The target was thiol reductase thioredoxin, or possibly one domain of it: MSKFGELIDAKVPVLIDFFTEWNEPSVAMNEVIRDVAAALGDKARVIKIDVEKNRELADALRVKGLPTLMIYKAGQMVWRQSGELDANTLITLVQEQA

The starting binder was an antibody Fv: VH: QVQLQESGPGLVKPSETLSLTCTVSGFSLSSYGLHWVRQAPGKGLEWLGVILPSGITYYNTPFTSRLTISVDTSKNQFSLKLSSVTAADTAVYYCARTKNLAFDHWGQGTLVTVSS VL: EIVLTQSPDFQSVTPKEKVTITCRASQSALNVLHWYQQKPDQSPKLLIKHADTLESGIPSRFSGSGSGTDFTLTINSLEAEDAATYYCQQSVKHPWTFGQGTKLEIK

Folding the sequences together gives this model.
Amino acid sequence: MSKFGELIDAKVPVLIDFFTEWNEPSVAMNEVIRDVAAALGDKARVIKIDVEKNRELADALRVKGLPTLMIYKAGQMVWRQSGELDANTLITLVQEQA
Amino acid sequence: QVQLQESGPGLVKPSETLSLTCTVSGFSLSSYGLHWVRQAPGKGLEWLGVILPSGITYYNTPFTSRLTISVDTSKNQFSLKLSSVTAADTAVYYCARTKNLAFDHWGQGTLVTVSS
Amino acid sequence: EIVLTQSPDFQSVTPKEKVTITCRASQSALNVLHWYQQKPDQSPKLLIKHADTLESGIPSRFSGSGSGTDFTLTINSLEAEDAATYYCQQSVKHPWTFGQGTKLEIK
Repeated sequence: MSKFGELIDAKVPVLIDFFTEWNEPSVAMNEVIRDVAAALGDKARVIKIDVEKNRELADALRVKGLPTLMIYKAGQMVWRQSGELDANTLITLVQEQA
Repeated sequence: QVQLQESGPGLVKPSETLSLTCTVSGFSLSSYGLHWVRQAPGKGLEWLGVILPSGITYYNTPFTSRLTISVDTSKNQFSLKLSSVTAADTAVYYCARTKNLAFDHWGQGTLVTVSS
Repeated sequence: EIVLTQSPDFQSVTPKEKVTITCRASQSALNVLHWYQQKPDQSPKLLIKHADTLESGIPSRFSGSGSGTDFTLTINSLEAEDAATYYCQQSVKHPWTFGQGTKLEIK
């Protein structure tokens, strides 16, 4: 089983933030992702993936714009969005996957 | 068949509490964001707020002190209470759900008139 | 708050013509912008989700395009039943907001 396969193998929704450290919109999402993780607690798994350290995975998932947000449920991608969302909207979206 | 239907009094006196119920069928309340949206006569749509499966609520800024959204899963219902109403609260009130952030199903709407 | 400004407010149109309605956002809405149709005395109905994705059961004469701040709803061959008010709506940032609406009437 791939490392990515293990990351998305969860009983709860998995929110993934694909980022780079140099990309200003990606950096802006750090606070948002922290707020989402705090609000959801154990009701979601929240993961950040550095695209530069995970180039093959990012290419396989066709990550082009940054940040790119993905939500997985039961090992399947159910949402994908390039760009920034606010914390309240993202919390709403993740909970619709529960 | 996903359905939402609003119910409640069509006439409410000023300063009292507007209370509406949305009865749903064809989906689980615990799986969707459940919203209230209103439309004053001849005007546009105004988002009021949402209750999430966890019980978290978000209310549009003008309504934070007056609005309560709640859910009763045993009855397949969620409700709106808006306190201290005035004539400005006269509107058609819609319940709606979202899927992937879009309002994919709406109730038929119920007109609430605030008048003596 | 993201303000959505639609244009035009009103348009009188002839059947079979192509109609375009625009929605301009005061801040980027990414592609998280949706279009609804509301006929007189009816609830809104979802037409287009996420800027360009047609909702199931909606006729293919409806299409959407745009991203960021500029969005367009197009009706390629207007039918009489398309007389309605059309709203754009963003779900990128709370509070979620609607445009002021565009009313289409048939000549």

The site centred on the target's C-terminal helix. CDR-H2 lay against N88, I91, T92 and Q95, while CDR-H3 covered T89 and L93 and hydrogen-bonded to E96 and Q97. VL reached from the helix across the loop at L85 and D86 to the strand bearing Q81.

Antibody residues are prefixed VH or VL and numbered sequentially along each chain; unprefixed residues are the target's. All structures and outcomes here were predicted, not measured.

## Mutant 1: VH S31G

With VH S31G in the sequence, predicted affinity rose, and the edit was kept. The CDR-H1 serine had only grazed E96, and glycine grazed Q95 and E96. The gains came in CDR-H3, where VH K99 hydrogen-bonded to the E96 backbone, and VH L101 added packing against T92 and a backbone bond to E96. Removing the side chain probably let that loop settle closer.

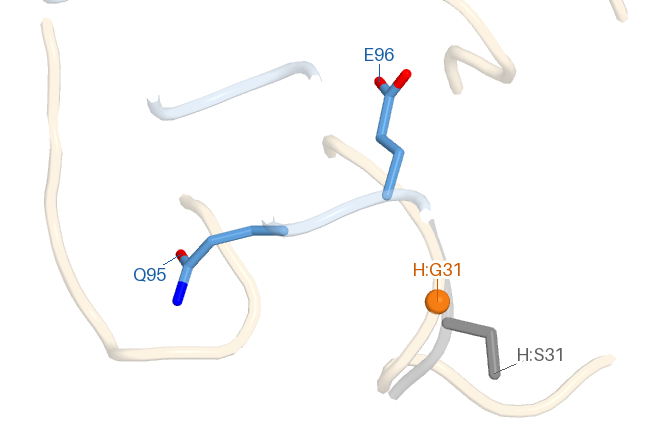
VH S31G near Q95 and E96, with the old side chain gray, the new residue orange and target residues blue. Dashes in these pictures mark polar contacts in a single prediction; the discussion ignores those that don't recur across predictions.

## Mutant 2: VH T98H

Next came VH T98H, which hurt modelled binding. Histidine hydrogen-bonded to E96 as threonine had, but the VH S54 backbone lost Q95, VH K99 lost the E96 backbone, and VH L101 left T92. The ring may have been too bulky for this part of CDR-H3.

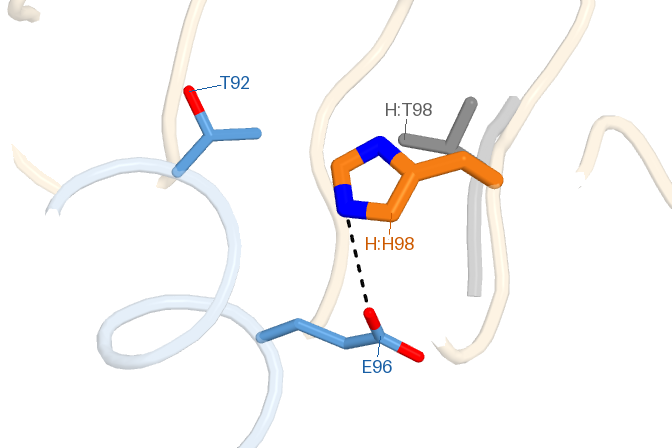
VH T98H beside T92 and E96.

## Mutant 3: VH G31F

Modelling suggested that VH G31F cost affinity. Where glycine had skimmed Q95 and E96, phenylalanine rested on A98, but the VH K99 bond disappeared and both VH N100 and VH L101 came off W79. Bulk here apparently unsettled CDR-H3, outweighing the new contact.

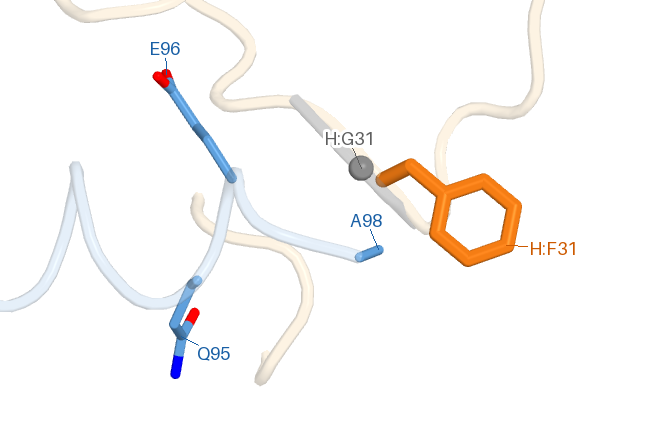
VH G31F with Q95, E96 and A98.

## Mutant 4: VL V32L

VL V32L was predicted to bind better than the best design so far, and was carried forward with VH S31G. The CDR-L1 valine had scarcely reached Q81 and L85, whereas the longer leucine lay against W79. Covering that aromatic surface seemed to more than repay a lost hydrogen bond between VH Y58 and N88.

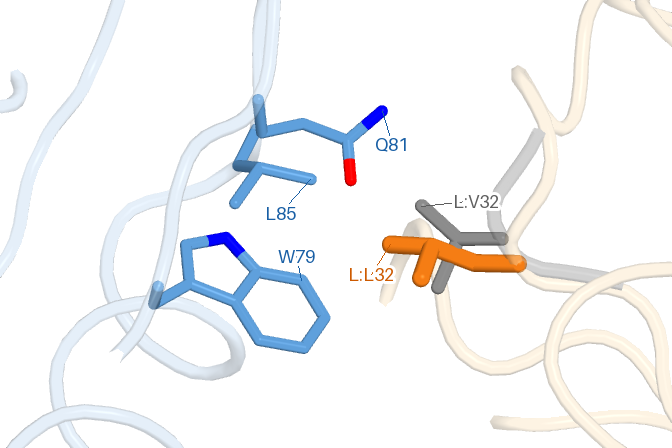
VL V32L among W79, Q81 and L85.

## Mutant 5: VL H94R

Once VL H94R was in place, computed affinity fell. Arginine retained histidine's backbone bond to D86 and its packing against N88, so the contacts did not explain the loss.

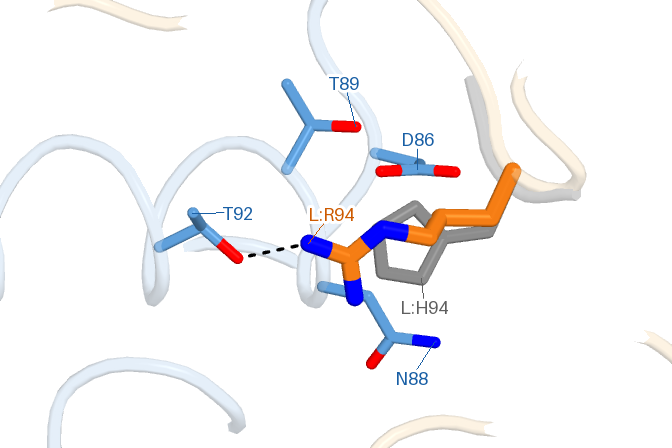
VL H94R with D86, N88, T89 and T92.

## Mutant 6: VH L52K

As for VH L52K, it badly hurt predicted binding. Leucine had sat against I91, T92 and Q95, and with lysine the complex could not be modelled reliably. A likely cause was the cost of burying a charge against the helix around the nonpolar I91.

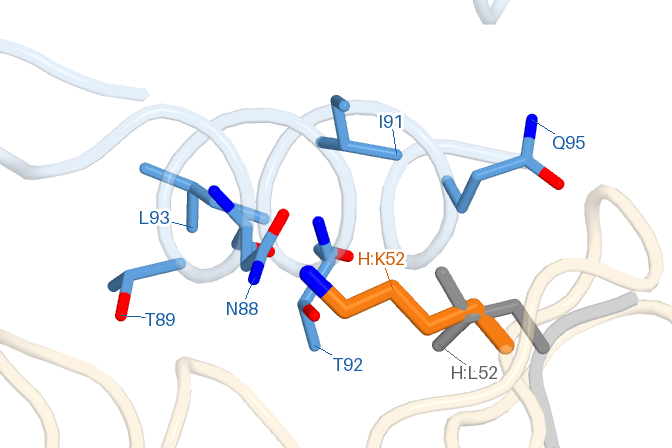
VH L52K laid onto the earlier design's pose, near I91, T92 and Q95.

## Mutant 7: VL K93R

The model suggested that the binder roughly retained its affinity with VL K93R, which was not kept. Both side chains leaned on D86, consistent with either long, basic residue suiting this acidic neighbour.

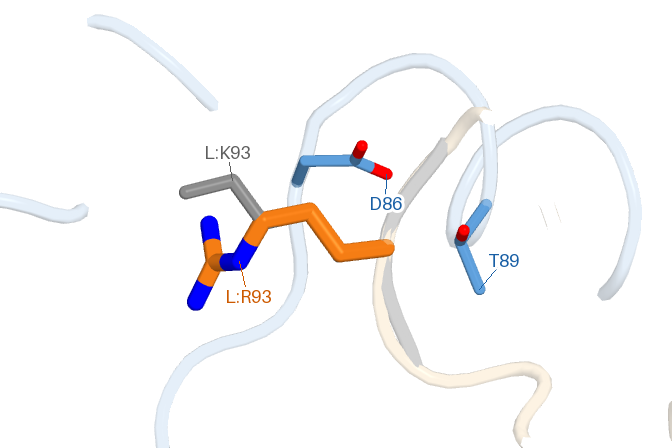
VL K93R beside D86 and T89.

## Mutant 8: VH Y58R

According to the prediction, VH Y58R bound about as well as the best design so far, and tyrosine stayed. Arginine preserved the packing against N88 and added a hydrogen bond to it, while VH I56 closed onto I91. New hydrogen bonds often just replace those to water, which may be partly why no clear gain followed.

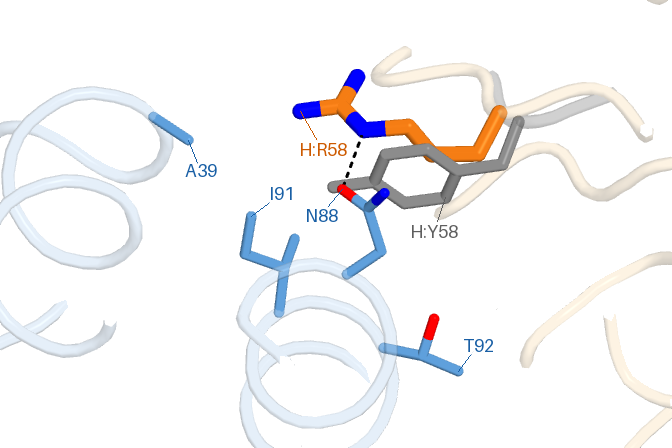
VH Y58R with A39, N88, I91 and T92.

## Mutant 9: VH T98A

With VH T98A, expected affinity was lower. Lacking threonine's hydroxyl, alanine merely brushed E96. The bonds from VH K99 and VH L101 to E96 went too, as did the packing of VL W96 against T92. Taken with the histidine result, this suggested a need for a side chain both small and able to hydrogen-bond.

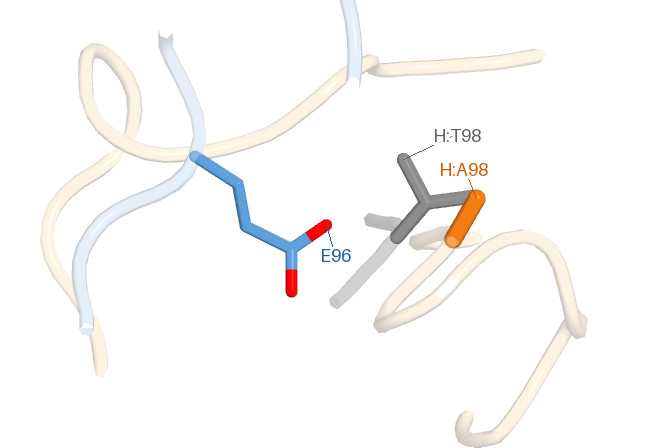
VH T98A beside E96.

## Mutant 10: VH L101N

Then came VH L101N, which severely weakened modelled binding. Leucine had covered T89, T92 and L93 while its backbone bonded to E96; the mutant gave no trustworthy binding geometry. Asparagine is similar in size, so its polar amide was probably the difficulty in this patch.

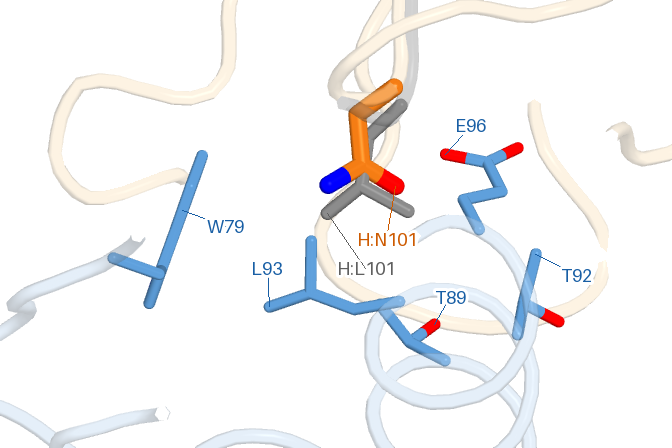
VH L101N laid onto the earlier design's pose, with W79, T89, T92, L93 and E96.

## Mutant 11: VH S54L

Modelling indicated that affinity held about steady after VH S54L, and the edit was left out. Leucine replaced serine's side-chain hydrogen bond to Q95 with packing, keeping both the backbone bond to Q95 and the contact with K43. The backbone may have mattered more here than the side chain.

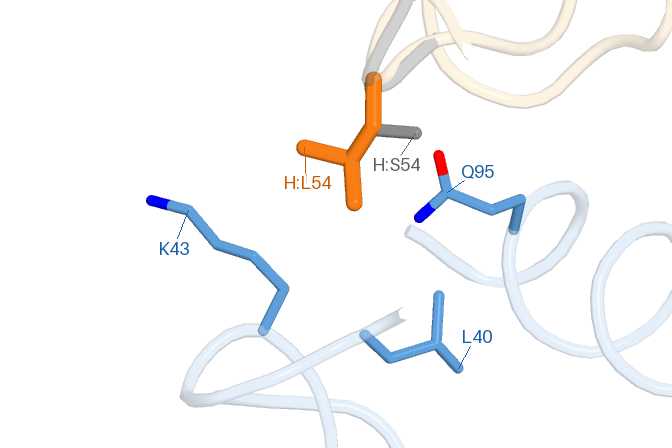
VH S54L near L40, K43 and Q95.

## Mutant 12: VL V92L

VL V92L was predicted to bind far worse than the best design so far. Leucine kept valine's backbone bond to T89 and even added packing against L85, so the contacts offered no explanation. Perhaps the compact, beta-branched valine better supported the shape of CDR-L3.

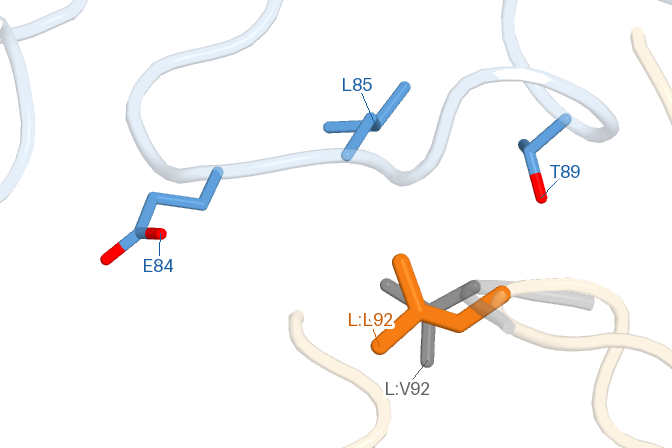
VL V92L with E84, L85 and T89.

## Mutant 13: VH L101M

Once VH L101M was introduced, computed affinity dropped sharply. Methionine kept T89, L93 and the backbone bond to E96, but traded T92 for W79, and VH K99 lost its bond to the E96 backbone. Together with asparagine, this implied that leucine's branched shape mattered as well as its hydrophobicity.

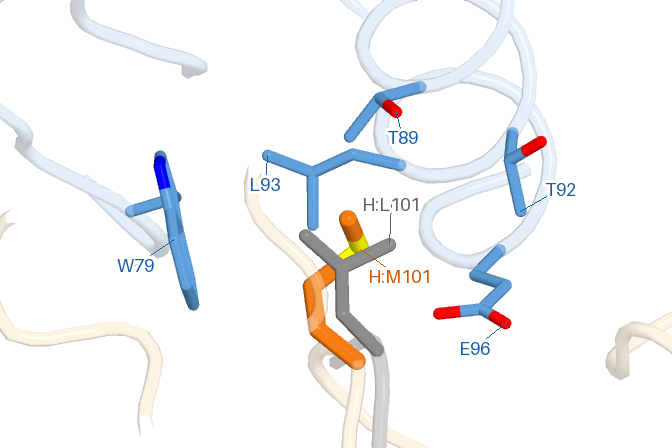
VH L101M among W79, T89, T92, L93 and E96.

## Mutant 14: VH I56R

VH I56R, in turn, did great harm to predicted binding. Isoleucine had only light contact with A39, L40 and I91. Arginine still brushed A39 and I91, but the VH S54 backbone lost its bond to Q95. A long, charged side chain beside this nonpolar patch may have displaced CDR-H2.

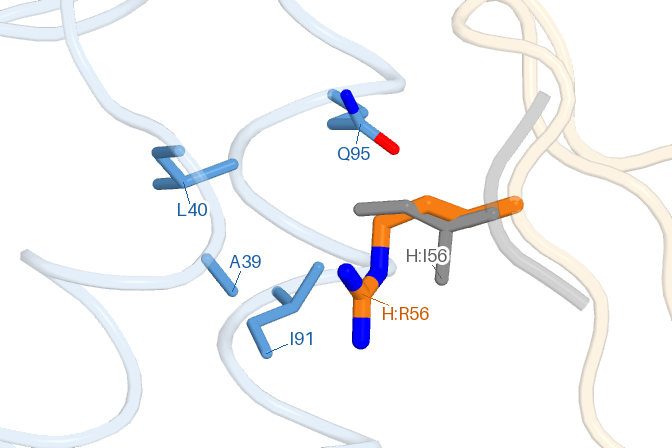
VH I56R near A39, L40, I91 and Q95.

## Mutant 15: VH L52N

The model pointed to a large loss of affinity with VH L52N. Leucine's seat on I91, T92 and Q95 gave way to a complex too uncertain to interpret. Since neutral asparagine fared as lysine had, lost hydrophobic packing seemed a better shared explanation than charge alone.

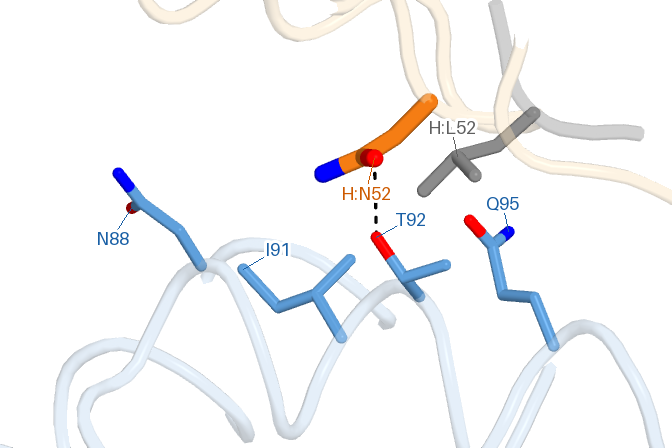
VH L52N with N88, I91, T92 and Q95.

## Mutant 16: VH G33L

By the prediction, VH G33L bound worse than the best design so far. Leucine pressed against T92 and E96 but gave up glycine's backbone bond to E96. New bonds joined VH Y58 to N88, VL H94 to T92 and the VH K99 backbone to E96. However, VH K99 lost the E96 backbone, VH N100 lost Q97, and VH L101 left T89. The added bulk probably forced a poorer fit on the helix.

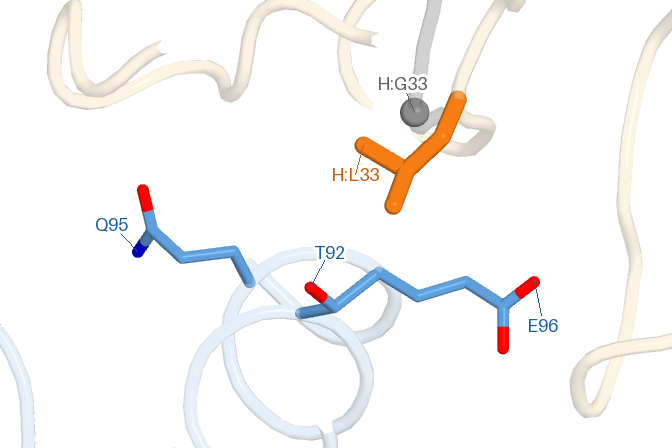
VH G33L beside T92, Q95 and E96.

## Mutant 17: VL H94F

With VL H94F in the sequence, predicted affinity was higher, and the edit was kept. Phenylalanine stayed against N88 without histidine's backbone bond to D86, and VH Y58 regained its bond to N88. Packing was lost between VH L101 and T89, VL L30 and G83, and VL W96 and T92, so the contacts alone did not account for the gain. Given the arginine result, a flat, nonpolar ring may have suited this spot best.

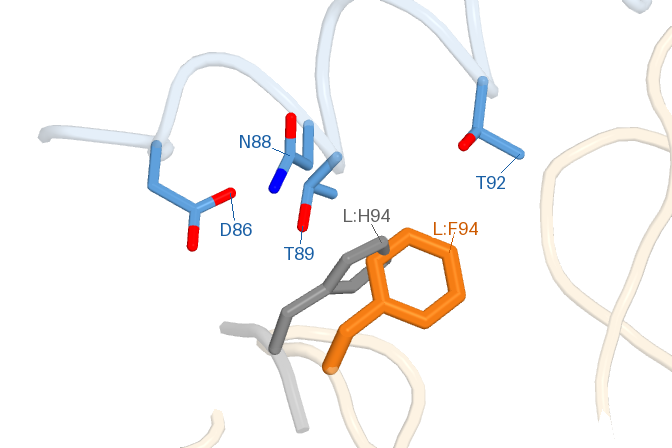
VL H94F with D86, N88, T89 and T92.

## The resulting design

The best design overall combined VH S31G, VL V32L and VL H94F. Its interface was modelled with confidence, and it was predicted to bind far better than the start.

Its sequence was: VH: QVQLQESGPGLVKPSETLSLTCTVSGFSLSGYGLHWVRQAPGKGLEWLGVILPSGITYYNTPFTSRLTISVDTSKNQFSLKLSSVTAADTAVYYCARTKNLAFDHWGQGTLVTVSS VL: EIVLTQSPDFQSVTPKEKVTITCRASQSALNLLHWYQQKPDQSPKLLIKHADTLESGIPSRFSGSGSGTDFTLTINSLEAEDAATYYCQQSVKFPWTFGQGTKLEIK

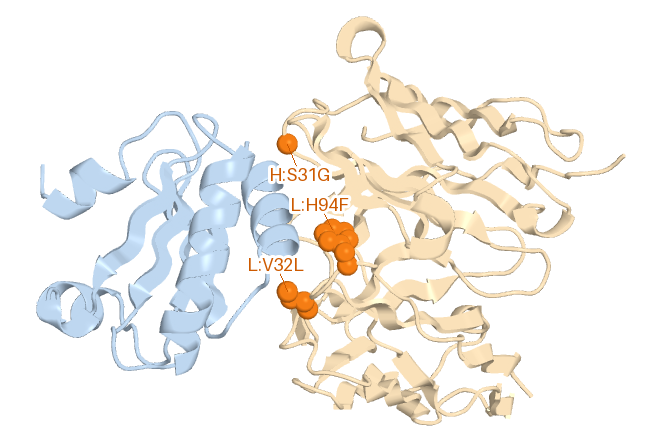
The whole final complex, with the target pale blue, the binder pale orange and side chains that differ from the start as orange spheres.

## What this target wants

The predictions favored leucines at VH 52 and VH 101, gripping the helix around I91, T92 and L93. Beside them, hydrogen bonds converged on E96, and the design did best with threonine at VH 98 and glycines at VH 31 and VH 33. On the light chain, they favored leucine at VL 32 to reach W79, phenylalanine at VL 94 against N88, and a compact valine at VL 92. VH 54, VH 58 and VL 93 each tolerated the one replacement tried.

The changes to avoid were polar or charged residues at VH 52 and VH 101, arginine at VH 56 or VL 94, and added bulk or a missing hydroxyl near E96. Even conservative hydrophobic swaps at VH 101 and VL 92 carried large predicted costs, despite making new contacts.